Target, an Smr domain-containing protein from unclassified Ferrovum (possibly a single domain of it): MPTAHTSYIKIDLERGQPTVEEAIDFFEGYLIRAEELKVRALLVLHGYGSSGQGGYIRRRFRELLLTNEWANRVNEYIFGEECKHLTGLKLSALLRKELNKERFINNPGCTLLLLKHIELRF

Starting nanobody (VHH): EVQLVESGGGLVQPGGSLRLSCAASGGDSDVNRVGWFRQAPGKEREFVAAIATGADVTAYADSVKGRFTISADNSKNTAYLQMNSLKPEDTAVYYCAKLYFRRASDWGQGTLVTVSS

The site spans a helical face of the target, including R58, R62, E63, L66 and T67, the strand from N75 to F79, and nearby residues such as E81 and E82. Numbering runs sequentially along each chain and follows no antibody scheme. Every complex here is a computed model, and every outcome is a prediction drawn from one, with nothing measured.

At the start, the binder's CDR2 residues A52, A55, V57 and A59 cover target E63, L66 and F79, and the backbone of A55 hydrogen-bonds to target R58. In CDR1, R33 lies against target Y77 and F79, hydrogen-bonds to the Y77 backbone and forms a salt bridge with E82. Framework F47 rests on target T67, and F101 of CDR3 on target E76 and I78. Each design alters the binder and is compared with the baseline, the best design up to that point.

A52→P with R103→W is predicted to bind far worse, and the model cannot place the binder reliably. A52 sits against target L66 and F79, while R103 in CDR3 only grazes target N75. Proline may distort CDR2, or the large indole may not fit near the strand, but the pair does not separate these possibilities.

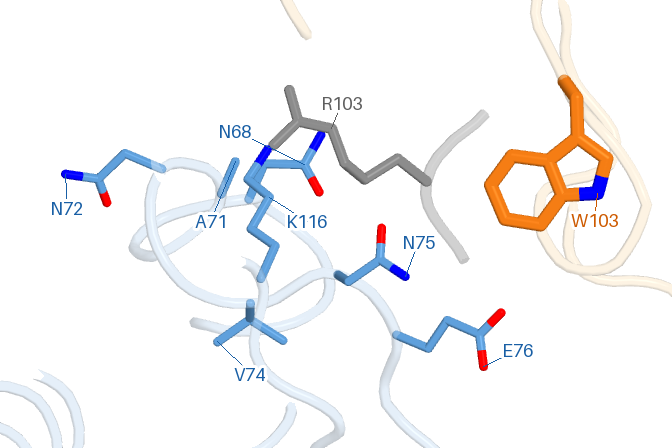
R103→W laid onto the baseline pose near target N68, A71, V74 and N75, with the old side chain gray, the new one orange and target residues blue. Only one of the repeated predictions is pictured each time, with dashes for its possible hydrogen bonds; the text counts only contacts that most of the models share.

With G54→R and R103→N, predicted affinity rises, and this design becomes the baseline. G54 in CDR2 hardly reaches target E81 and E82, whereas arginine hydrogen-bonds to the E81 backbone and lies along E82. A long, positive side chain suits this acidic patch and is the likelier source of the gain, since N103 makes no lasting contact.

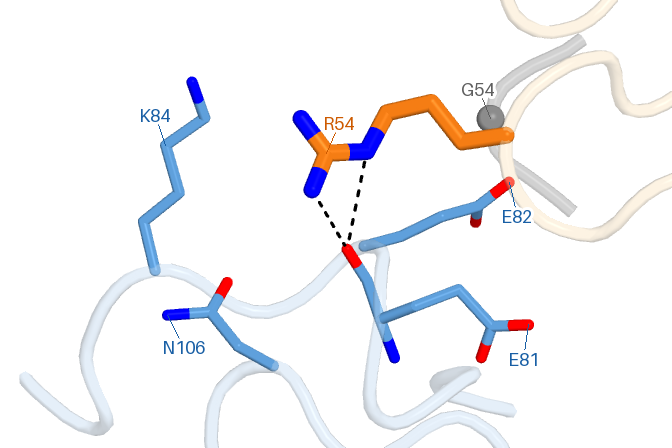
G54→R beside target E81, E82, K84 and N106.

The calculation strongly disfavors A55→M with A59→V and yields no dependable complex. Both alanines lie directly on the target, A55 on F79 and A59 on L66. Larger side chains could hold CDR2 away from the surface and strain the backbone bond from position 55 to target R58.

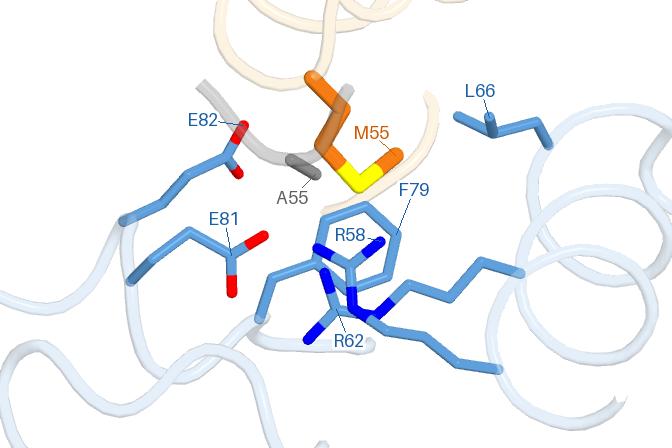
A55→M among target R58, R62, F79 and E81.

Y100→L and S105→Y, both in CDR3, are together predicted to be helpful and pass into the baseline. Y105 reaches target N68 with a hydrogen bond where serine had no stable contact, and neither residue at 100 engages the target consistently. Binder R102 also gains a backbone-to-backbone hydrogen bond with target N75, while F101 leaves target I78. The benefit may come from the new bonds, a shift in the loop, or both.

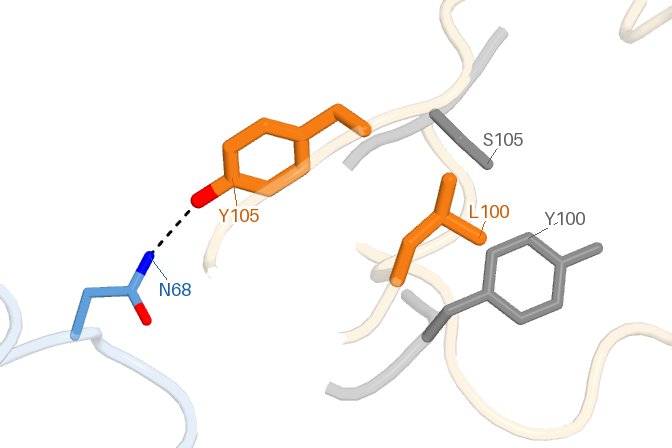
S105→Y and Y100→L, shown with target N68.

Predicted affinity falls sharply for A59→T with Y105→F, and the binder's position becomes uncertain. Phenylalanine lacks the hydroxyl that tyrosine can offer target N68. Threonine adds a branched, polar group where alanine fits against target E63 and L66. Either could account for the loss.

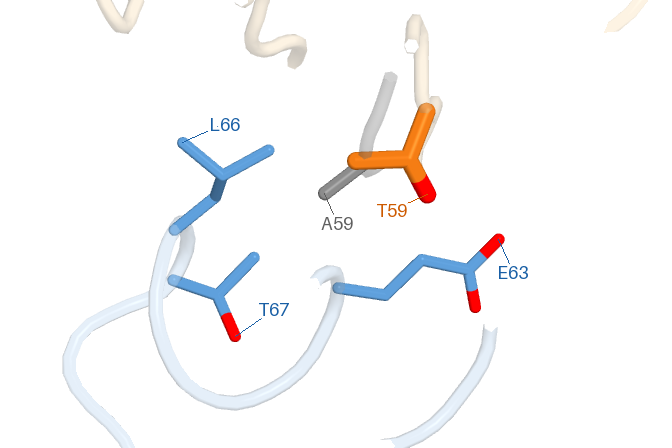
A59→T next to target E63, L66 and T67.

A52→G, A55→Y and L99→G together are predicted to be very harmful, leaving no trustworthy pose. The design removes the methyl that meets target L66 and F79 and puts a large ring where A55 meets target F79 and E81. L99 in CDR3 only brushes target L66, though two new glycines could also loosen the loops.

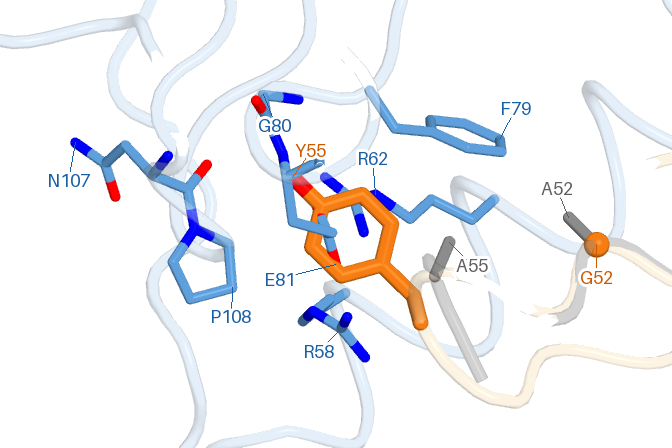
A55→Y and A52→G laid onto the baseline pose near target R58, R62, F79 and E81.

R54→K with A59→V is predicted to bind much worse, although a pose is retained. Lysine keeps the positive charge and the contact with target E82, but loses the hydrogen bond to the E81 backbone. Valine meets target E63 and T67 where alanine met E63 and L66. Even these conservative changes appear to upset the fit, perhaps because position 54 needs arginine's geometry or position 59 has little spare room.

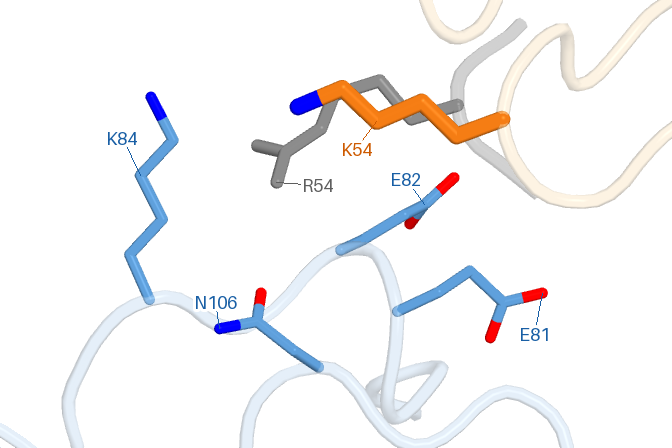
R54→K beside target E81, E82 and K84.

The combination of A52→V, V57→S and R102→P is disfavored by the calculation. V52 keeps target F79 but trades L66 for E82, and S57 only skims the target R62 and L66 that valine covered. Proline gives up arginine's salt bridge to target E76 and backbone bond to N75, settling against A71, V74, N75 and Y77. Binder N32, K65 and N103 gain polar contacts with target E82, E63 and N68, respectively. These may not make up for the thinner cover over L66, but no single change can be blamed.

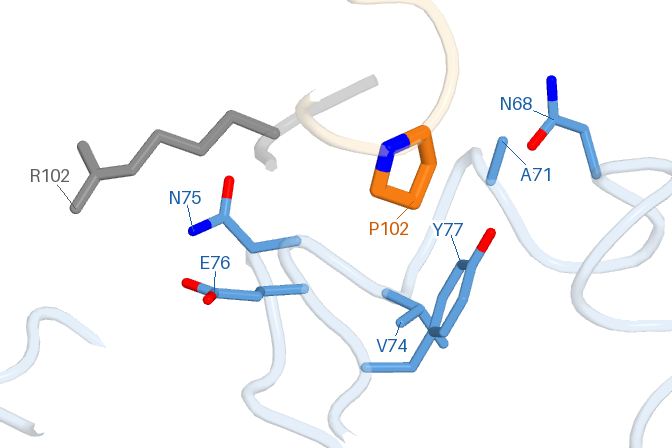
R102→P near target A71, V74, N75, E76 and Y77, with the old binder laid onto the new pose.

V57→S with Y105→M lowers predicted affinity. Serine again fails to fill valine's place against target R62, E63 and L66, and methionine loses the hydrogen bond to target N68. Binder R102 also comes away from target N75, while N32 gains a bond to target E82. Both designs with S57 fall behind, which suggests that this spot prefers a nonpolar side chain.

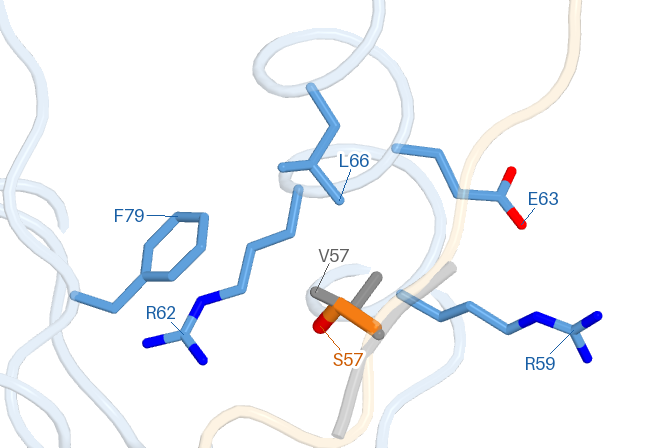
V57→S facing target R62, E63 and L66.

For A52→L with F101→H, the predicted loss of affinity is large and no reliable arrangement emerges. Leucine adds three carbons where alanine already touches target L66 and F79, so crowding is plausible. Histidine also replaces the phenyl ring on target E76 with a more polar one.

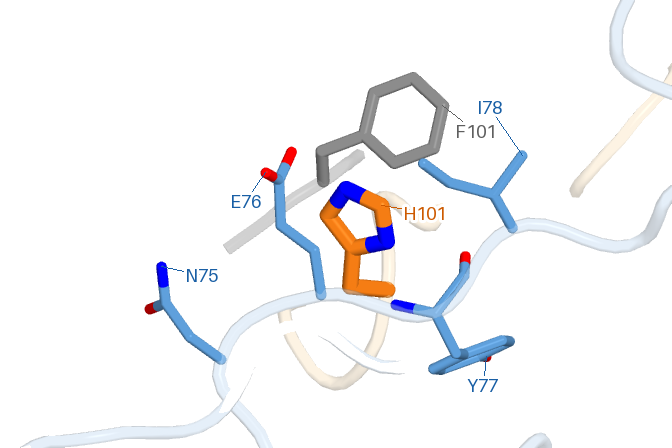
F101→H laid onto the baseline pose along target N75, E76, Y77 and I78.

A52→L with V57→K is heavily disfavored by the calculation, again without a settled pose. Besides the possible crowding at 52, lysine brings a positive charge to valine's place on target R62, E63 and L66. It could pair with E63, but R62 may repel it, and it is a poor partner for leucine.

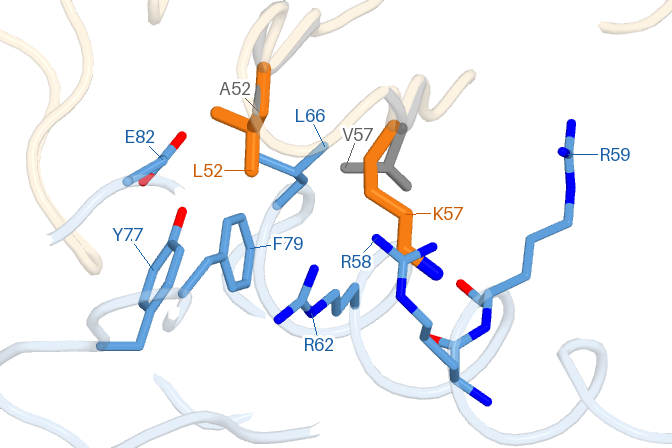
V57→K and A52→L laid onto the baseline pose near target R58, R62, L66 and F79.

T58→F with L99→W is predicted to be harmless but no help, so the baseline stands. In CDR2, F58 remains as marginal to target E63 and L66 as threonine was. W99 exchanges a faint contact with target L66 for a hydrogen bond to Y77, but binder V57 loses target E63 and R102 loses its backbone bond to target N75. Both positions seem to have room for bulk, with gains and losses perhaps cancelling.

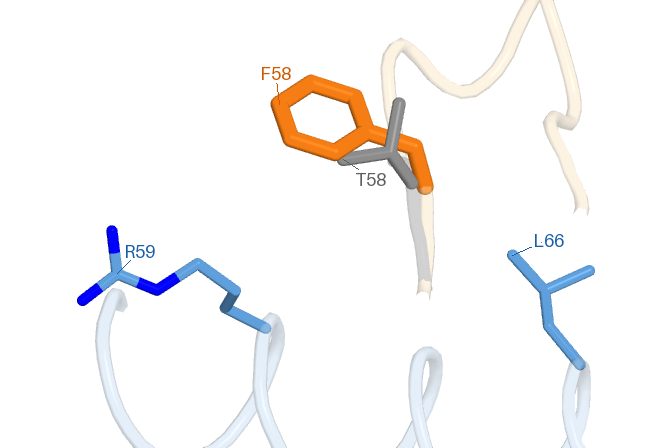
T58→F near target R59 and L66.

A52→F with R102→M is predicted to bind far worse, and the complex cannot be modeled with confidence. Phenylalanine is a very large replacement for the methyl against target L66 and F79. Methionine keeps much of arginine's length but cannot form its salt bridge with target E76.

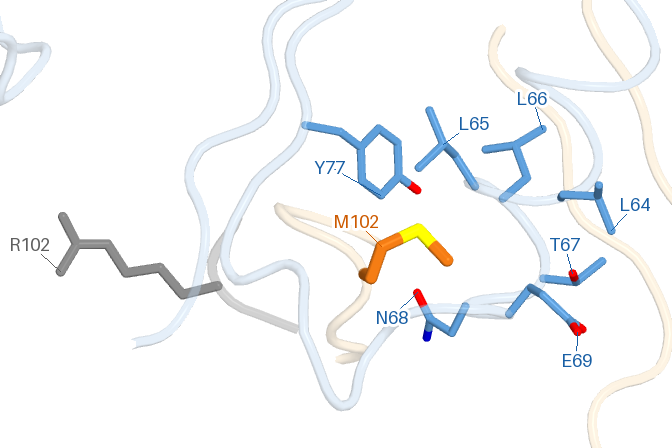
R102→M laid onto the baseline pose near target L66, T67, N68 and Y77.

Under A55→L and F101→V, predicted affinity drops steeply and the pose is left undefined. Valine offers target E76 less surface than phenylalanine, and leucine enlarges the side chain facing target F79 and E81. Methionine, tyrosine and leucine at 55 have all accompanied large losses, consistent with a tight space, though none was tried alone.

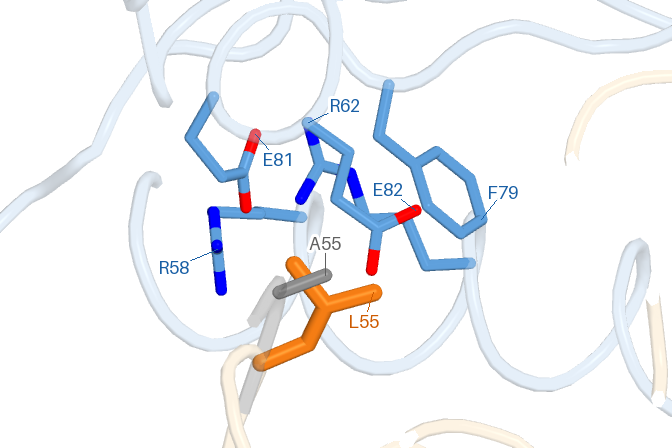
A55→L among target R58, R62, F79 and E81.

R33→L with R102→Q is predicted to be severely harmful, with no credible placement of the binder. The design removes two salt bridges, from R33 to target E82 and from R102 to target E76. Leucine could still touch target Y77 and F79, but its side chain cannot hydrogen-bond to the Y77 backbone.

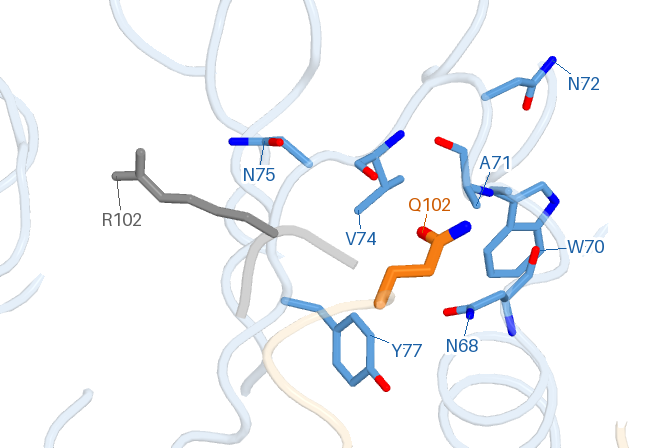
R102→Q laid onto the baseline pose near target N68, A71, V74, N75 and Y77.

R33→P, V57→T and F101→L are strongly disfavored as a set, and the calculation finds no convincing pose. Proline lacks the reach and charge that tie R33 to target Y77 and E82. Threonine keeps valine's shape but brings a hydroxyl toward target L66, and leucine replaces the ring on target E76.

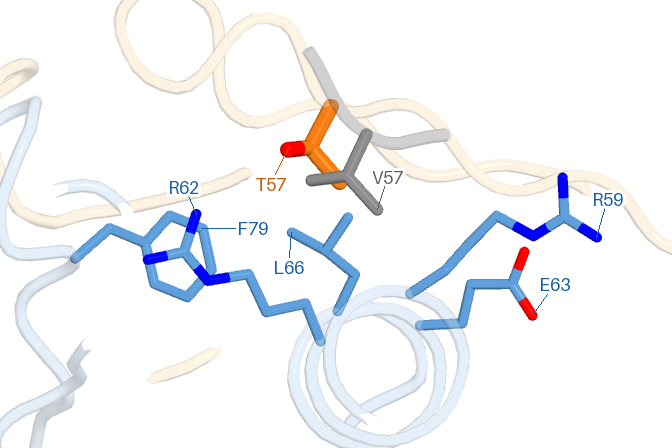
V57→T facing target R62, E63 and L66.

The design with R33→Y, F101→Y and R102→K is predicted to bind much worse and also lacks a reliable pose. The two CDR3 changes are chemically mild, keeping a ring and a positive charge near target E76. Tyrosine at 33 cannot form the salt bridge to target E82, making it the main suspect. Every design that replaces R33 suffers a large predicted loss, always alongside other changes.

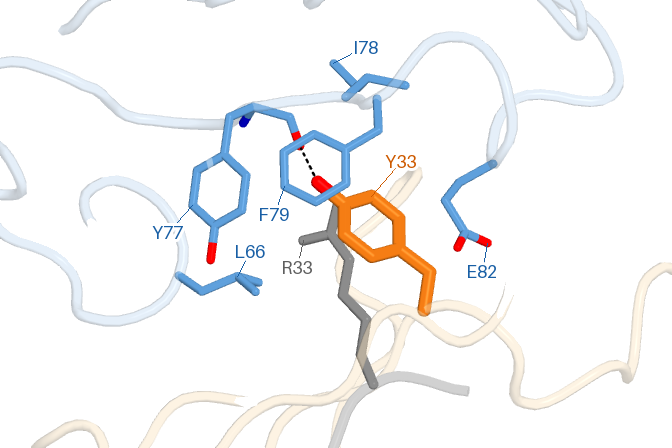
R33→Y near target Y77, F79 and E82.

L99→I, F101→G and R102→P raise predicted affinity and form the new baseline. Proline gives up the salt bridge to target E76 and the backbone bond to N75, and nestles against A71, V74, N75 and Y77. G101 loses the E76 contact and only grazes target N68 and Y77, while I99 trades a light touch on target L66 for one on Y77. Binder N103 now hydrogen-bonds to target N68 through both backbone and side chain, and N32 bonds to target E82, although A59 leaves target L66.

Flexible glycine beside rigid proline may let CDR3 take a shape that fits this partly nonpolar patch. P102 made the same contacts in the disfavored design with V52 and S57, so its presence alone does not ensure a gain.

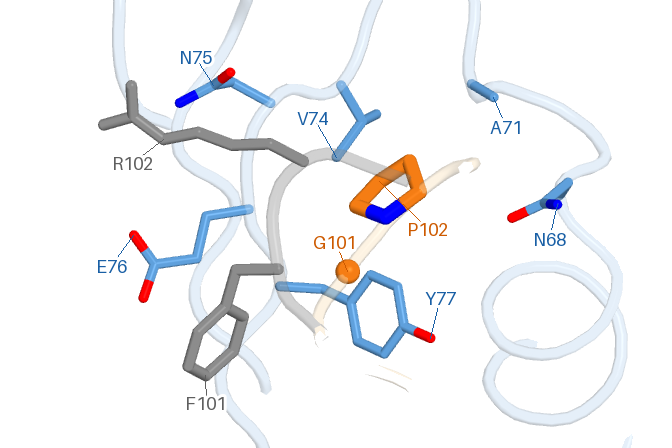
R102→P and F101→G near target N68, A71, V74, N75 and Y77, with the old binder laid onto the new pose.

This design is the best overall. It carries G54→R, L99→I, Y100→L, F101→G, R102→P, R103→N and S105→Y, has a confidently modeled interface, and is predicted to bind far better than the start.

Final sequence: EVQLVESGGGLVQPGGSLRLSCAASGGDSDVNRVGWFRQAPGKEREFVAAIATRADVTAYADSVKGRFTISADNSKNTAYLQMNSLKPEDTAVYYCAKILGPNAYDWGQGTLVTVSS

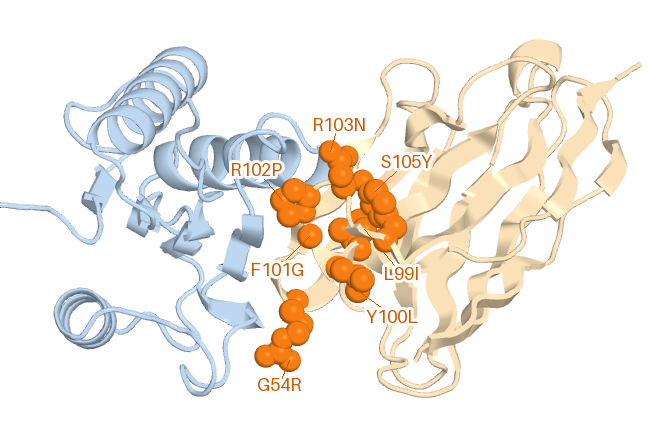
The whole final complex, with the target pale blue, the binder pale orange and the side chains that differ from the start as orange spheres.

The predictions favor a binder that covers the target's L66 and F79 with small nonpolar side chains: alanine at 52, 55 and 59 and valine at 57, with the backbone of 55 bonded to target R58. At the acidic E81 and E82 patch they favor arginine at binder 33 and 54, each also hydrogen-bonding to the target backbone, with N32 adding a bond to E82. In CDR3 they favor a compact proline at 102, preceded by glycine, against target A71, V74, N75 and Y77, and hydrogen-bonding side chains at 103 and 105 for target N68. A salt bridge to target E76 appears dispensable in that arrangement, and binder 58 and 99 seem tolerant of size.

The calculation disfavors designs that replace the three CDR2 alanines, put a polar or charged residue at 57, replace R33 or R54, or remove the hydroxyl at 105. Because every change was tested in combination, these preferences are inferences from patterns across designs.